Target: ribosomal silencing factor RsfS, from bacteria.

Target sequence: MDSQRIAGLSAGAGLEKKALDLEILDLSAITVFADYFVIMSGTSTRQVKAIAEEIEETLSRHKVEPDHIEGEAEGRWILMDYGNTLVHVFLEETRTYYNLERLWGDAPRLTPEDFRADASTEA

Starting binder sequence: SEERKKEIRKQFKKPLKKIDKWLKDIEKKRKKEGGNSPLYTEEHARIIDYLVKLFIKKTEEALQ

The predicted pose of the binder on its target:
């Protein structure tokens, strides 16, 4: 599955669990480190863990497994490495502390709408 | 060729500077809090280490 589809599915799964401040960074023209960063927040460690679980379950239903997951024990910053899409689920205060999206402040931002199939191919 | 490799290395210089600055900003926050910030944990150190190693790996792959 391509990195763009993984980013869209991850974002949708996070929103199902009420993730906040969802940002999808398009890094494909900026660096080779990844194609997309998907960054979102939860208001509690329980919600952060629930968001990450929903993302993993959703992608597993599409036969996509992560290369690595780190941070699950505490649920303050969970990294989910899906190759060229990196998913970051933060507790709100932890996100502010690290300010990861400022690192790529010049990257284009995408919305979940940007990942939906376009019914009009010539519009 | 050496010219193509030189051009690729230039493309990575800006992102590497950004990562270095980001790491320095985190270190400044840790020092300001005496190195025992409740917001900076050993688990987060492992995430940062993983990301840095991943970025180095992807840079090396791009240079092959």
């Amino acid at each position: 599955m391509d990195s763009q589809r993984i980013a869209g599915l991850s974002a949708g799964a996070g929103l199902e669990k009420k993730a906040l401040d969802l940002e999808i960074l398009d890094l494909s023209a900026i660096t080779v480190f990844a194609d997309y960063f998907v960054i979102m927040s939860g208001t509690s460690t329980r919600q952060v863990k629930a968001i990450a679980e929903e993302i993993e379950e959703t992608l597993s239903r599409h036969k996509v497994e992560p290369d690595h997951i780190e941070g699950e024990a505490e649920g303050r910053w969970i990294l989910m490495d899906y190759g060229n899409t990196l998913v970051h689920v933060f507790l709100e205060e932890t996100r502010t502390y690290y300010n990861l999206e400022r690192l790529w402040g010049d990257a284009p931002r995408l919305t979940p709408e940007d990942f939906r199939a376009d019914a009009s191919t010539e519009a | 060729s050496e010219e193509r490799k030189k051009e690729i290395r230039k493309q990575f210089k800006k992102p590497l500077k950004k990562i270095d600055k980001w790491l320095k900003d985190i270190e400044k926050k840790r020092k300001k809090e005496g190195g025992n910030s409740p917001l900076y944990t050993e688990e987060h150190a492992r995430i940062i280490d993983y990301l840095v190693k991943l970025f180095i790996k992807k840079t090396e792959e791009a240079l092959q």

All structures and changes in binding described here were computed, and none was measured.

## Design 1

For L51K+F55Y, predicted binding became much weaker. Binder L51 had rested against target W77, L79 and H88, and binder F55 against target F33. The variant could not be placed reliably on the target. Burying a charge and a hydroxyl in this largely nonpolar patch may have been costly.

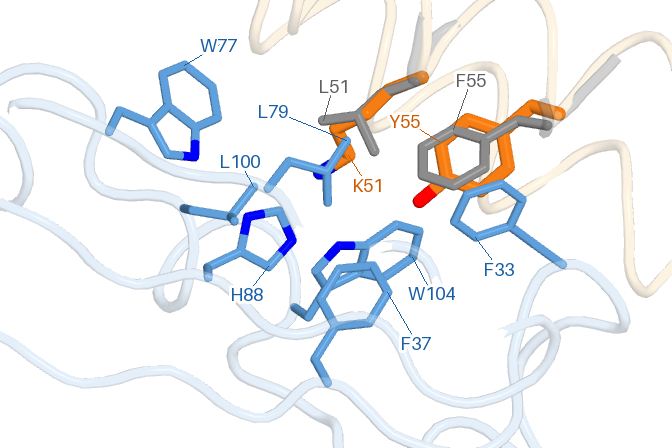
L51K+F55Y near target F33, W77, L79 and H88, with old side chains gray, new ones orange and target residues blue. Here and below, any dashes link polar atoms that lie close in one sampled model; the text counts only contacts that most of the models share.

## Design 2

The K29Y+I47V variant was expected to bind more weakly than the starting design. Binder Y29 still touched target Y97 but lacked the lysine's hydrogen bond to its backbone. Binder V47 retained target E70, W77 and L79 as neighbors, although valine, one carbon smaller, may have filled the space less well.

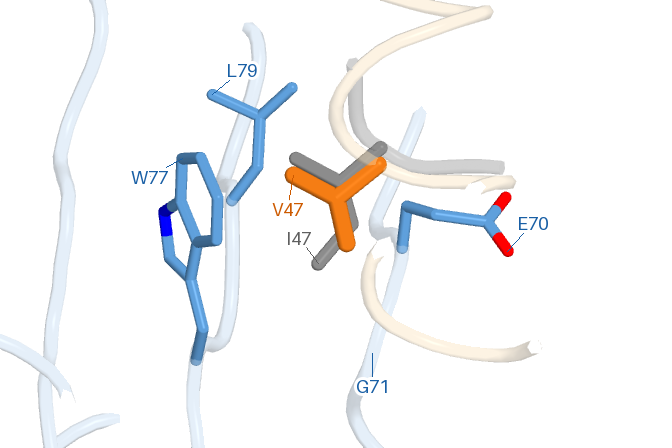
I47V beside target E70, W77 and L79.

## Design 3

Modelling of F12L+P15R suggested better binding. Binder P15 had touched target T31 and W104; arginine lay against I30 and W104 and formed a salt bridge with D106. Replacing proline may also have steadied the first helix. Binder position 12 lost contact with target V32, while binder I8 and Q11 picked up target V32 and I30, respectively. This variant became the working design.

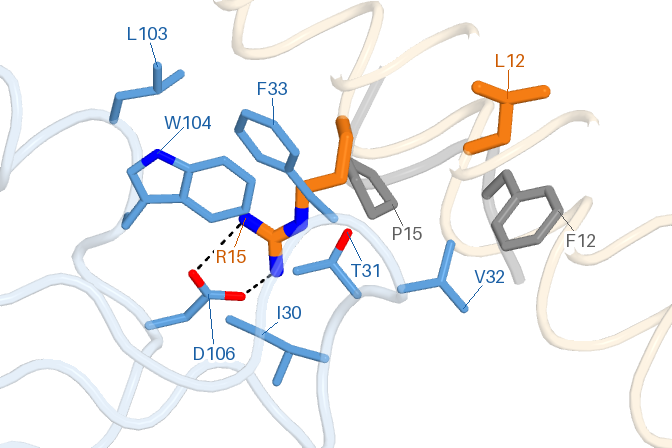
F12L+P15R near target I30, V32, W104 and D106.

## Design 4

Introducing E43H+L51T decreased predicted affinity relative to the working design. In the binder's second helix, H43 lost the glutamate's contact with target G71 and its hydrogen bond to the E74 backbone. Binder T51 reached only target F33, giving up W77, L79 and H88. As in design 1, a polar residue seemed ill suited to this site.

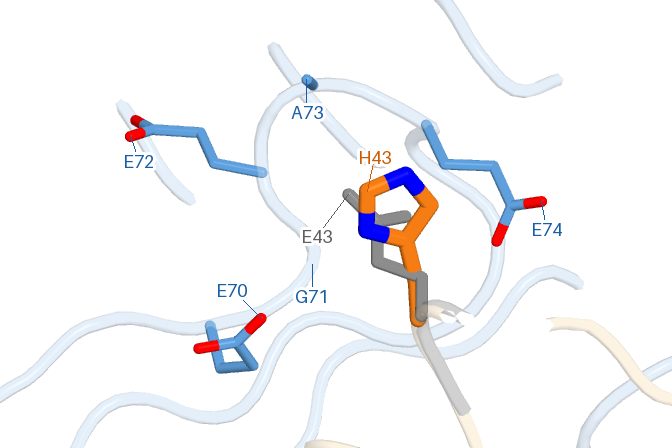
E43H beside target G71, A73 and E74.

## Design 5

With H44Q+K58E, computed binding fell sharply. Binder Q44 kept the hydrogen bond to target Y98 but no longer touched R76. Binder K58 had hydrogen-bonded to the backbone of target F33 and G83, which E58 did not, presumably because a carboxylate cannot donate to carbonyl oxygens. The salt bridge from binder K14 to target D106 also disappeared.

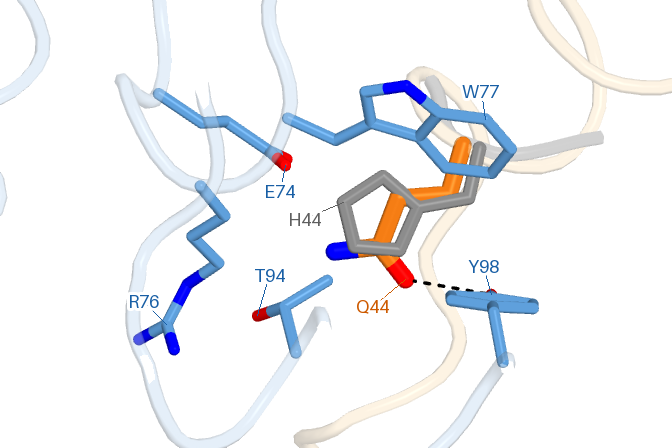
H44Q among target R76, W77 and Y98.

## Design 6

The E43K+H44Y variant was predicted to bind less tightly than the working design. Binder K43 turned a like-charge pairing with target E74 into a salt bridge, but lost the hydrogen bond to that residue's backbone. Binder Y44 kept the histidine's neighbors without its hydrogen bond to target Y98, and binder T41 let go of target E74. These losses apparently outweighed the improved charge match.

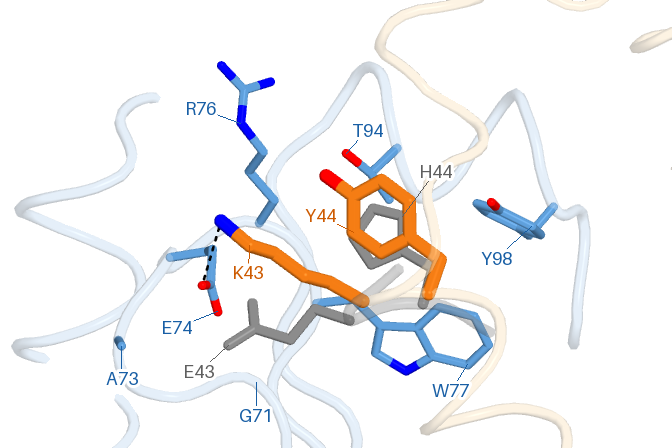
E43K+H44Y near target E74, R76, W77 and Y98.

## Design 7

Calculations on Q11Y+H44W suggested far poorer binding. Binder Y11 touched target I30, as glutamine had. Binder W44 retained only a contact with target Y98, losing the hydrogen bond to it and the contacts with R76 and W77. The indole may have been too bulky, since the nearby binder loop also suffered: Y40 left target Y97 and Y98, and T41 lost its hydrogen bond to target E74.

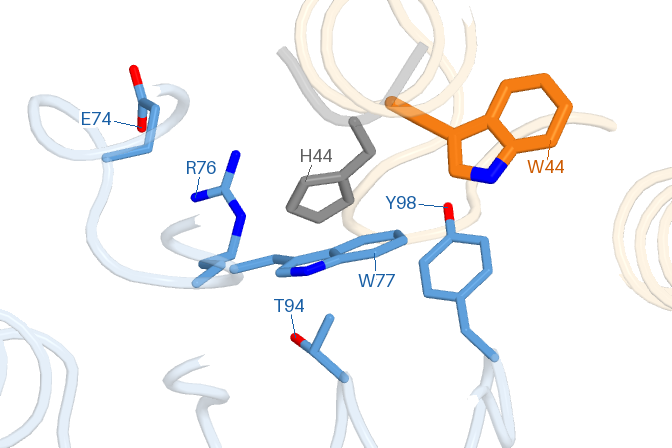
H44W near target R76, W77 and Y98.

## Design 8

Introducing L39D+Y50F lowered the computed affinity. In the binder loop, L39 had lain against target E93 and Y97. Aspartate gained a salt bridge with target R76 and a hydrogen bond to T94, but brought a negative charge close to E93. Binder F50 kept the tyrosine's neighbors but, lacking a hydroxyl, lost the hydrogen bond to target D81. Either cost could have offset the gains.

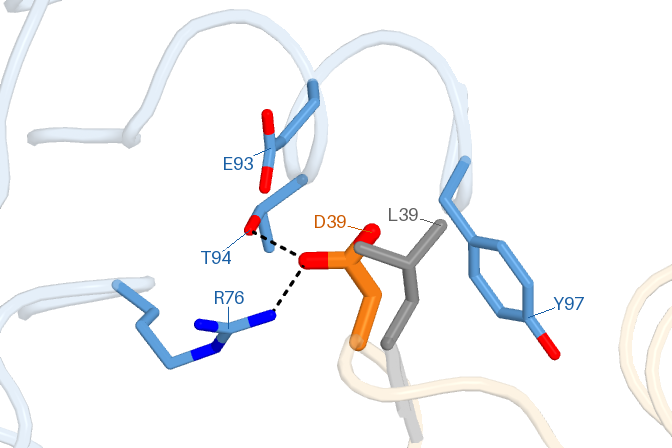
L39D among target R76, E93, T94 and Y97.

## Design 9

In the case of K18L+G35L, predicted binding improved. Binder L18 gave up the lysine's salt bridge with target D106 and only grazed L103, while loop position 35 stayed clear of the target. Elsewhere, binder R15 gained a hydrogen bond to the target L103 backbone, and binder E33 settled against target Y97. The benefit may therefore have been indirect. Both substitutions entered the working design.

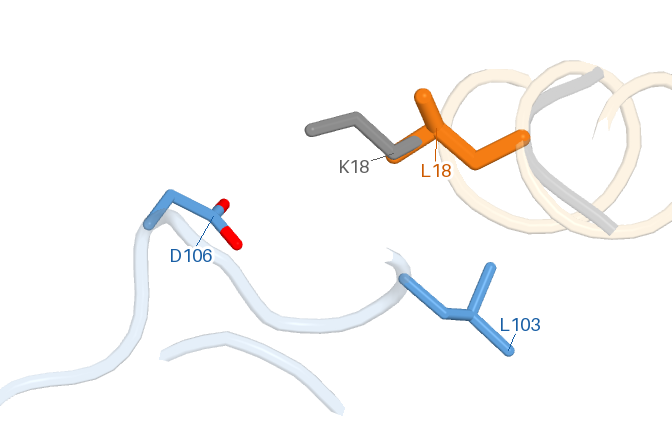
K18L near target L103 and D106.

## Design 10

The L12F+E33I variant was expected to bind about as well as the working design. Neither residue at binder position 12 engaged the target consistently. Binder I33 kept contact with target Y97 without the glutamate's hydrogen bond, while binder I26 gained one to the Y97 backbone. Gains and losses seemed to cancel, and the substitutions were not retained.

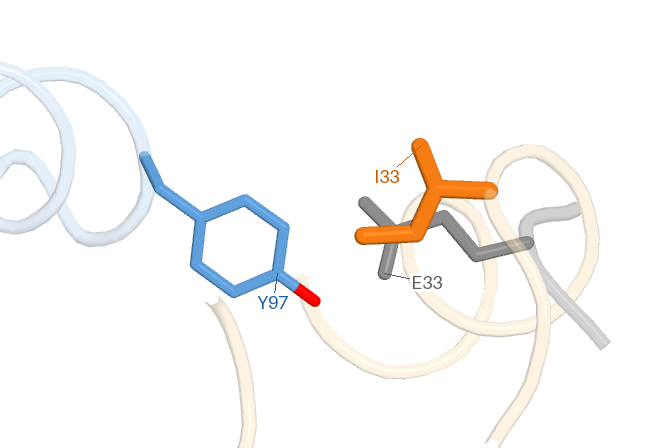
E33I beside target Y97.

## Design 11

Modelling of Q11V+K29W pointed to much poorer binding. Binder Q11 had by now been hydrogen-bonding to the target A29 backbone; valine could not, and only brushed I30 and T31. Binder W29 touched target Y97 but, like tyrosine in design 2, made no hydrogen bond to its backbone. Binder R15 also lost its bond to target L103, so weaker anchoring along the first helix was a plausible cause.

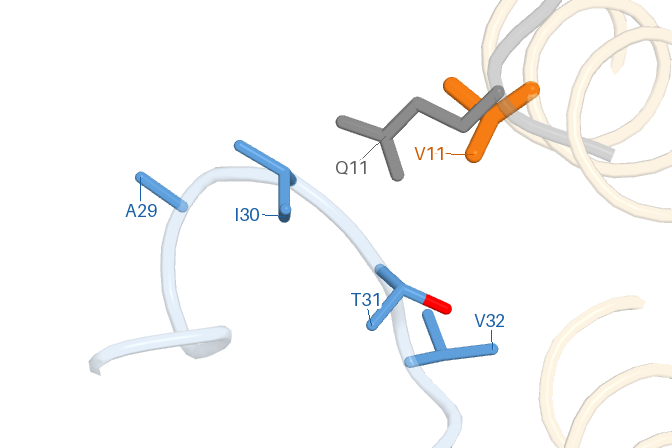
Q11V near target A29, I30 and T31.

## Design 12

Introducing Q11V+L54Y reduced predicted affinity. Binder V11 again lacked the bond to target A29. Binder L54 had sat against target F33 and L86; tyrosine exchanged F33 for A34 and D81 and hydrogen-bonded to the G83 backbone. Binder K58 lost its bonds to the backbone of target F33 and G83, suggesting that the larger ring had displaced it.

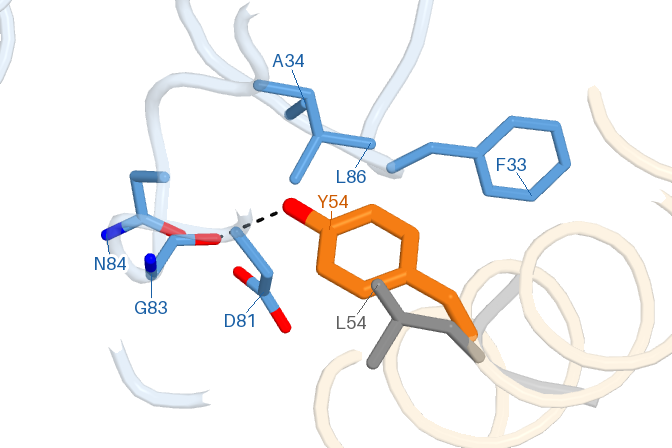
L54Y among target F33, D81, G83 and L86.

## Design 13

For K29F+E43Y, computed binding weakened. Binder F29 could not reproduce the lysine's hydrogen bond to the target Y97 backbone. Binder Y43 touched only target E74, losing G71 and the bonds to the A73 and E74 backbone. As in designs 4 and 6, glutamate's fit to this target loop may have mattered more than its unfavorable charge.

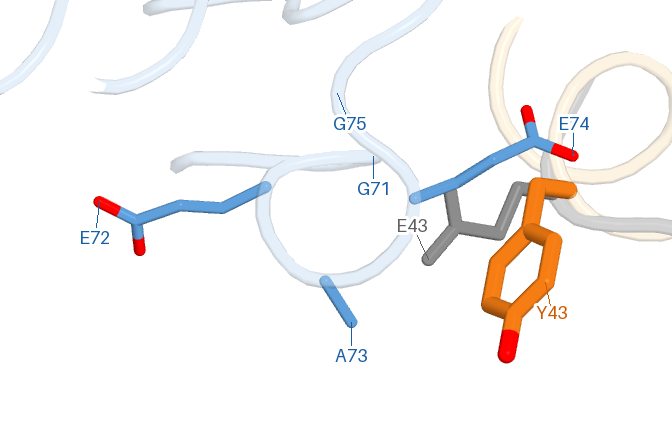
E43Y beside target G71, A73 and E74.

## Design 14

The I26R+I48V variant was predicted to bind more weakly than the working design. Binder R26 kept the isoleucine's contact with target Y98 and hydrogen-bonded to the Y97 backbone, but binder K29 lost its own bond there, so one donor seemed merely to replace another. The smaller binder V48 still touched target W77 but no longer reached Y98.

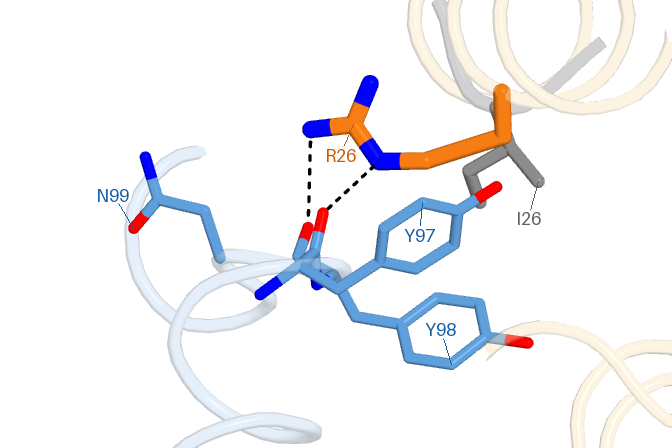
I26R beside target Y97 and Y98.

## Design 15

Calculations on L12F+L16K indicated better binding. Neither position, both in the binder's first helix, contacted the target steadily before or after, and binder W22 lost contact with target W77. The contacts thus did not explain the gain. L12F had also appeared in design 10 without a net benefit, but with a different partner, so the credit could not be assigned. Both substitutions were carried forward.

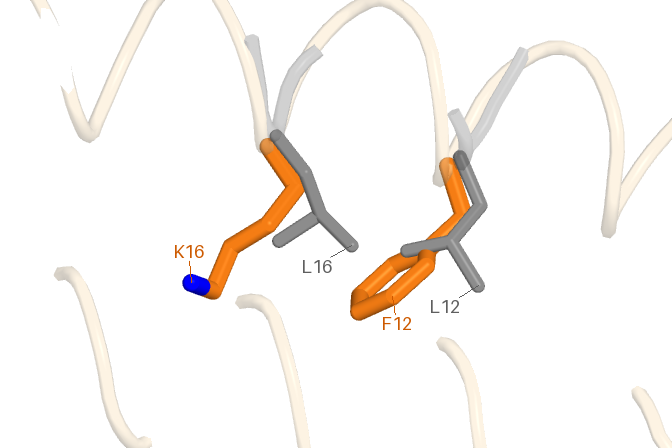
L12F+L16K, with no target residue close enough to be drawn.

## Design 16

Introducing Q11W+R15W decreased the modelled affinity. Binder W11 spread across target A29 through V32 but lost the hydrogen bond to A29. Binder W15 touched target I30 and W104 and bonded to the I30 backbone, but gave up the arginine's salt bridge with D106 and its bond to the L103 backbone. Added aromatic surface apparently did not compensate for these polar interactions.

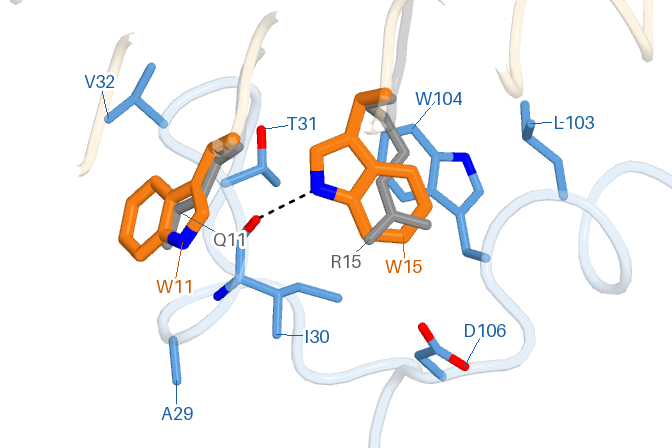
Q11W+R15W near target A29, I30, L103, W104 and D106.

## Final design and target preferences

Design 15 was the best overall, with a confidently modelled interface and predicted binding far stronger than that of the starting design. It carried P15R, L16K, K18L and G35L, position 12 having returned to phenylalanine.

Final binder sequence: SEERKKEIRKQFKKRKKLIDKWLKDIEKKRKKEGLNSPLYTEEHARIIDYLVKLFIKKTEEALQ

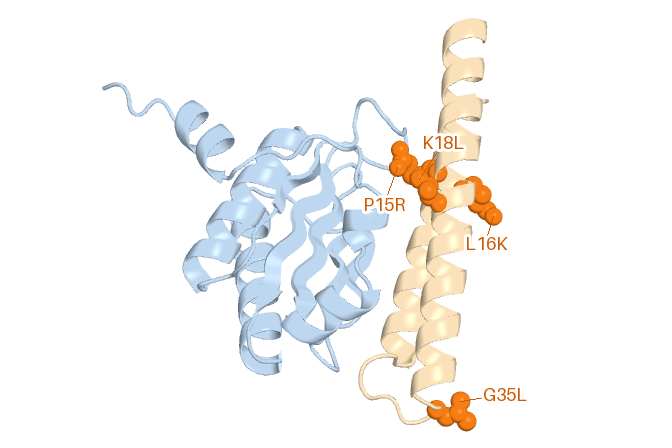
The final complex, with the target pale blue, the binder pale orange and side chains differing from the start shown as orange spheres.

Because substitutions were always paired, preferences at single positions remained inferences. The predictions favored a nonpolar center, with binder I47, I48, L51, L54 and F55 covering target F33, W77, L79, L86 and H88. Binder I19, W22, I26, L39 and Y40, present from the start, covered target Y97, Y98, L100 and L103.

Around this center, the predictions favored specific polar partners. Binder R15 paired with target D106, H44 with target Y98, and Y50 with target D81. Several others bonded to the target backbone: binder Q11 at A29, K29 at Y97, E43 at A73 and E74, and K58 at F33 and G83.

The predictions argued against polar residues at binder position 51, smaller ones at 47 and 48, acidic ones at 39 and 58, and replacement of H44. They also disfavored trading the hydrogen-bonding side chains at 11, 15, 29 and 43 for aromatic rings. A new salt bridge did not ensure better predicted binding when established hydrogen bonds were lost with it.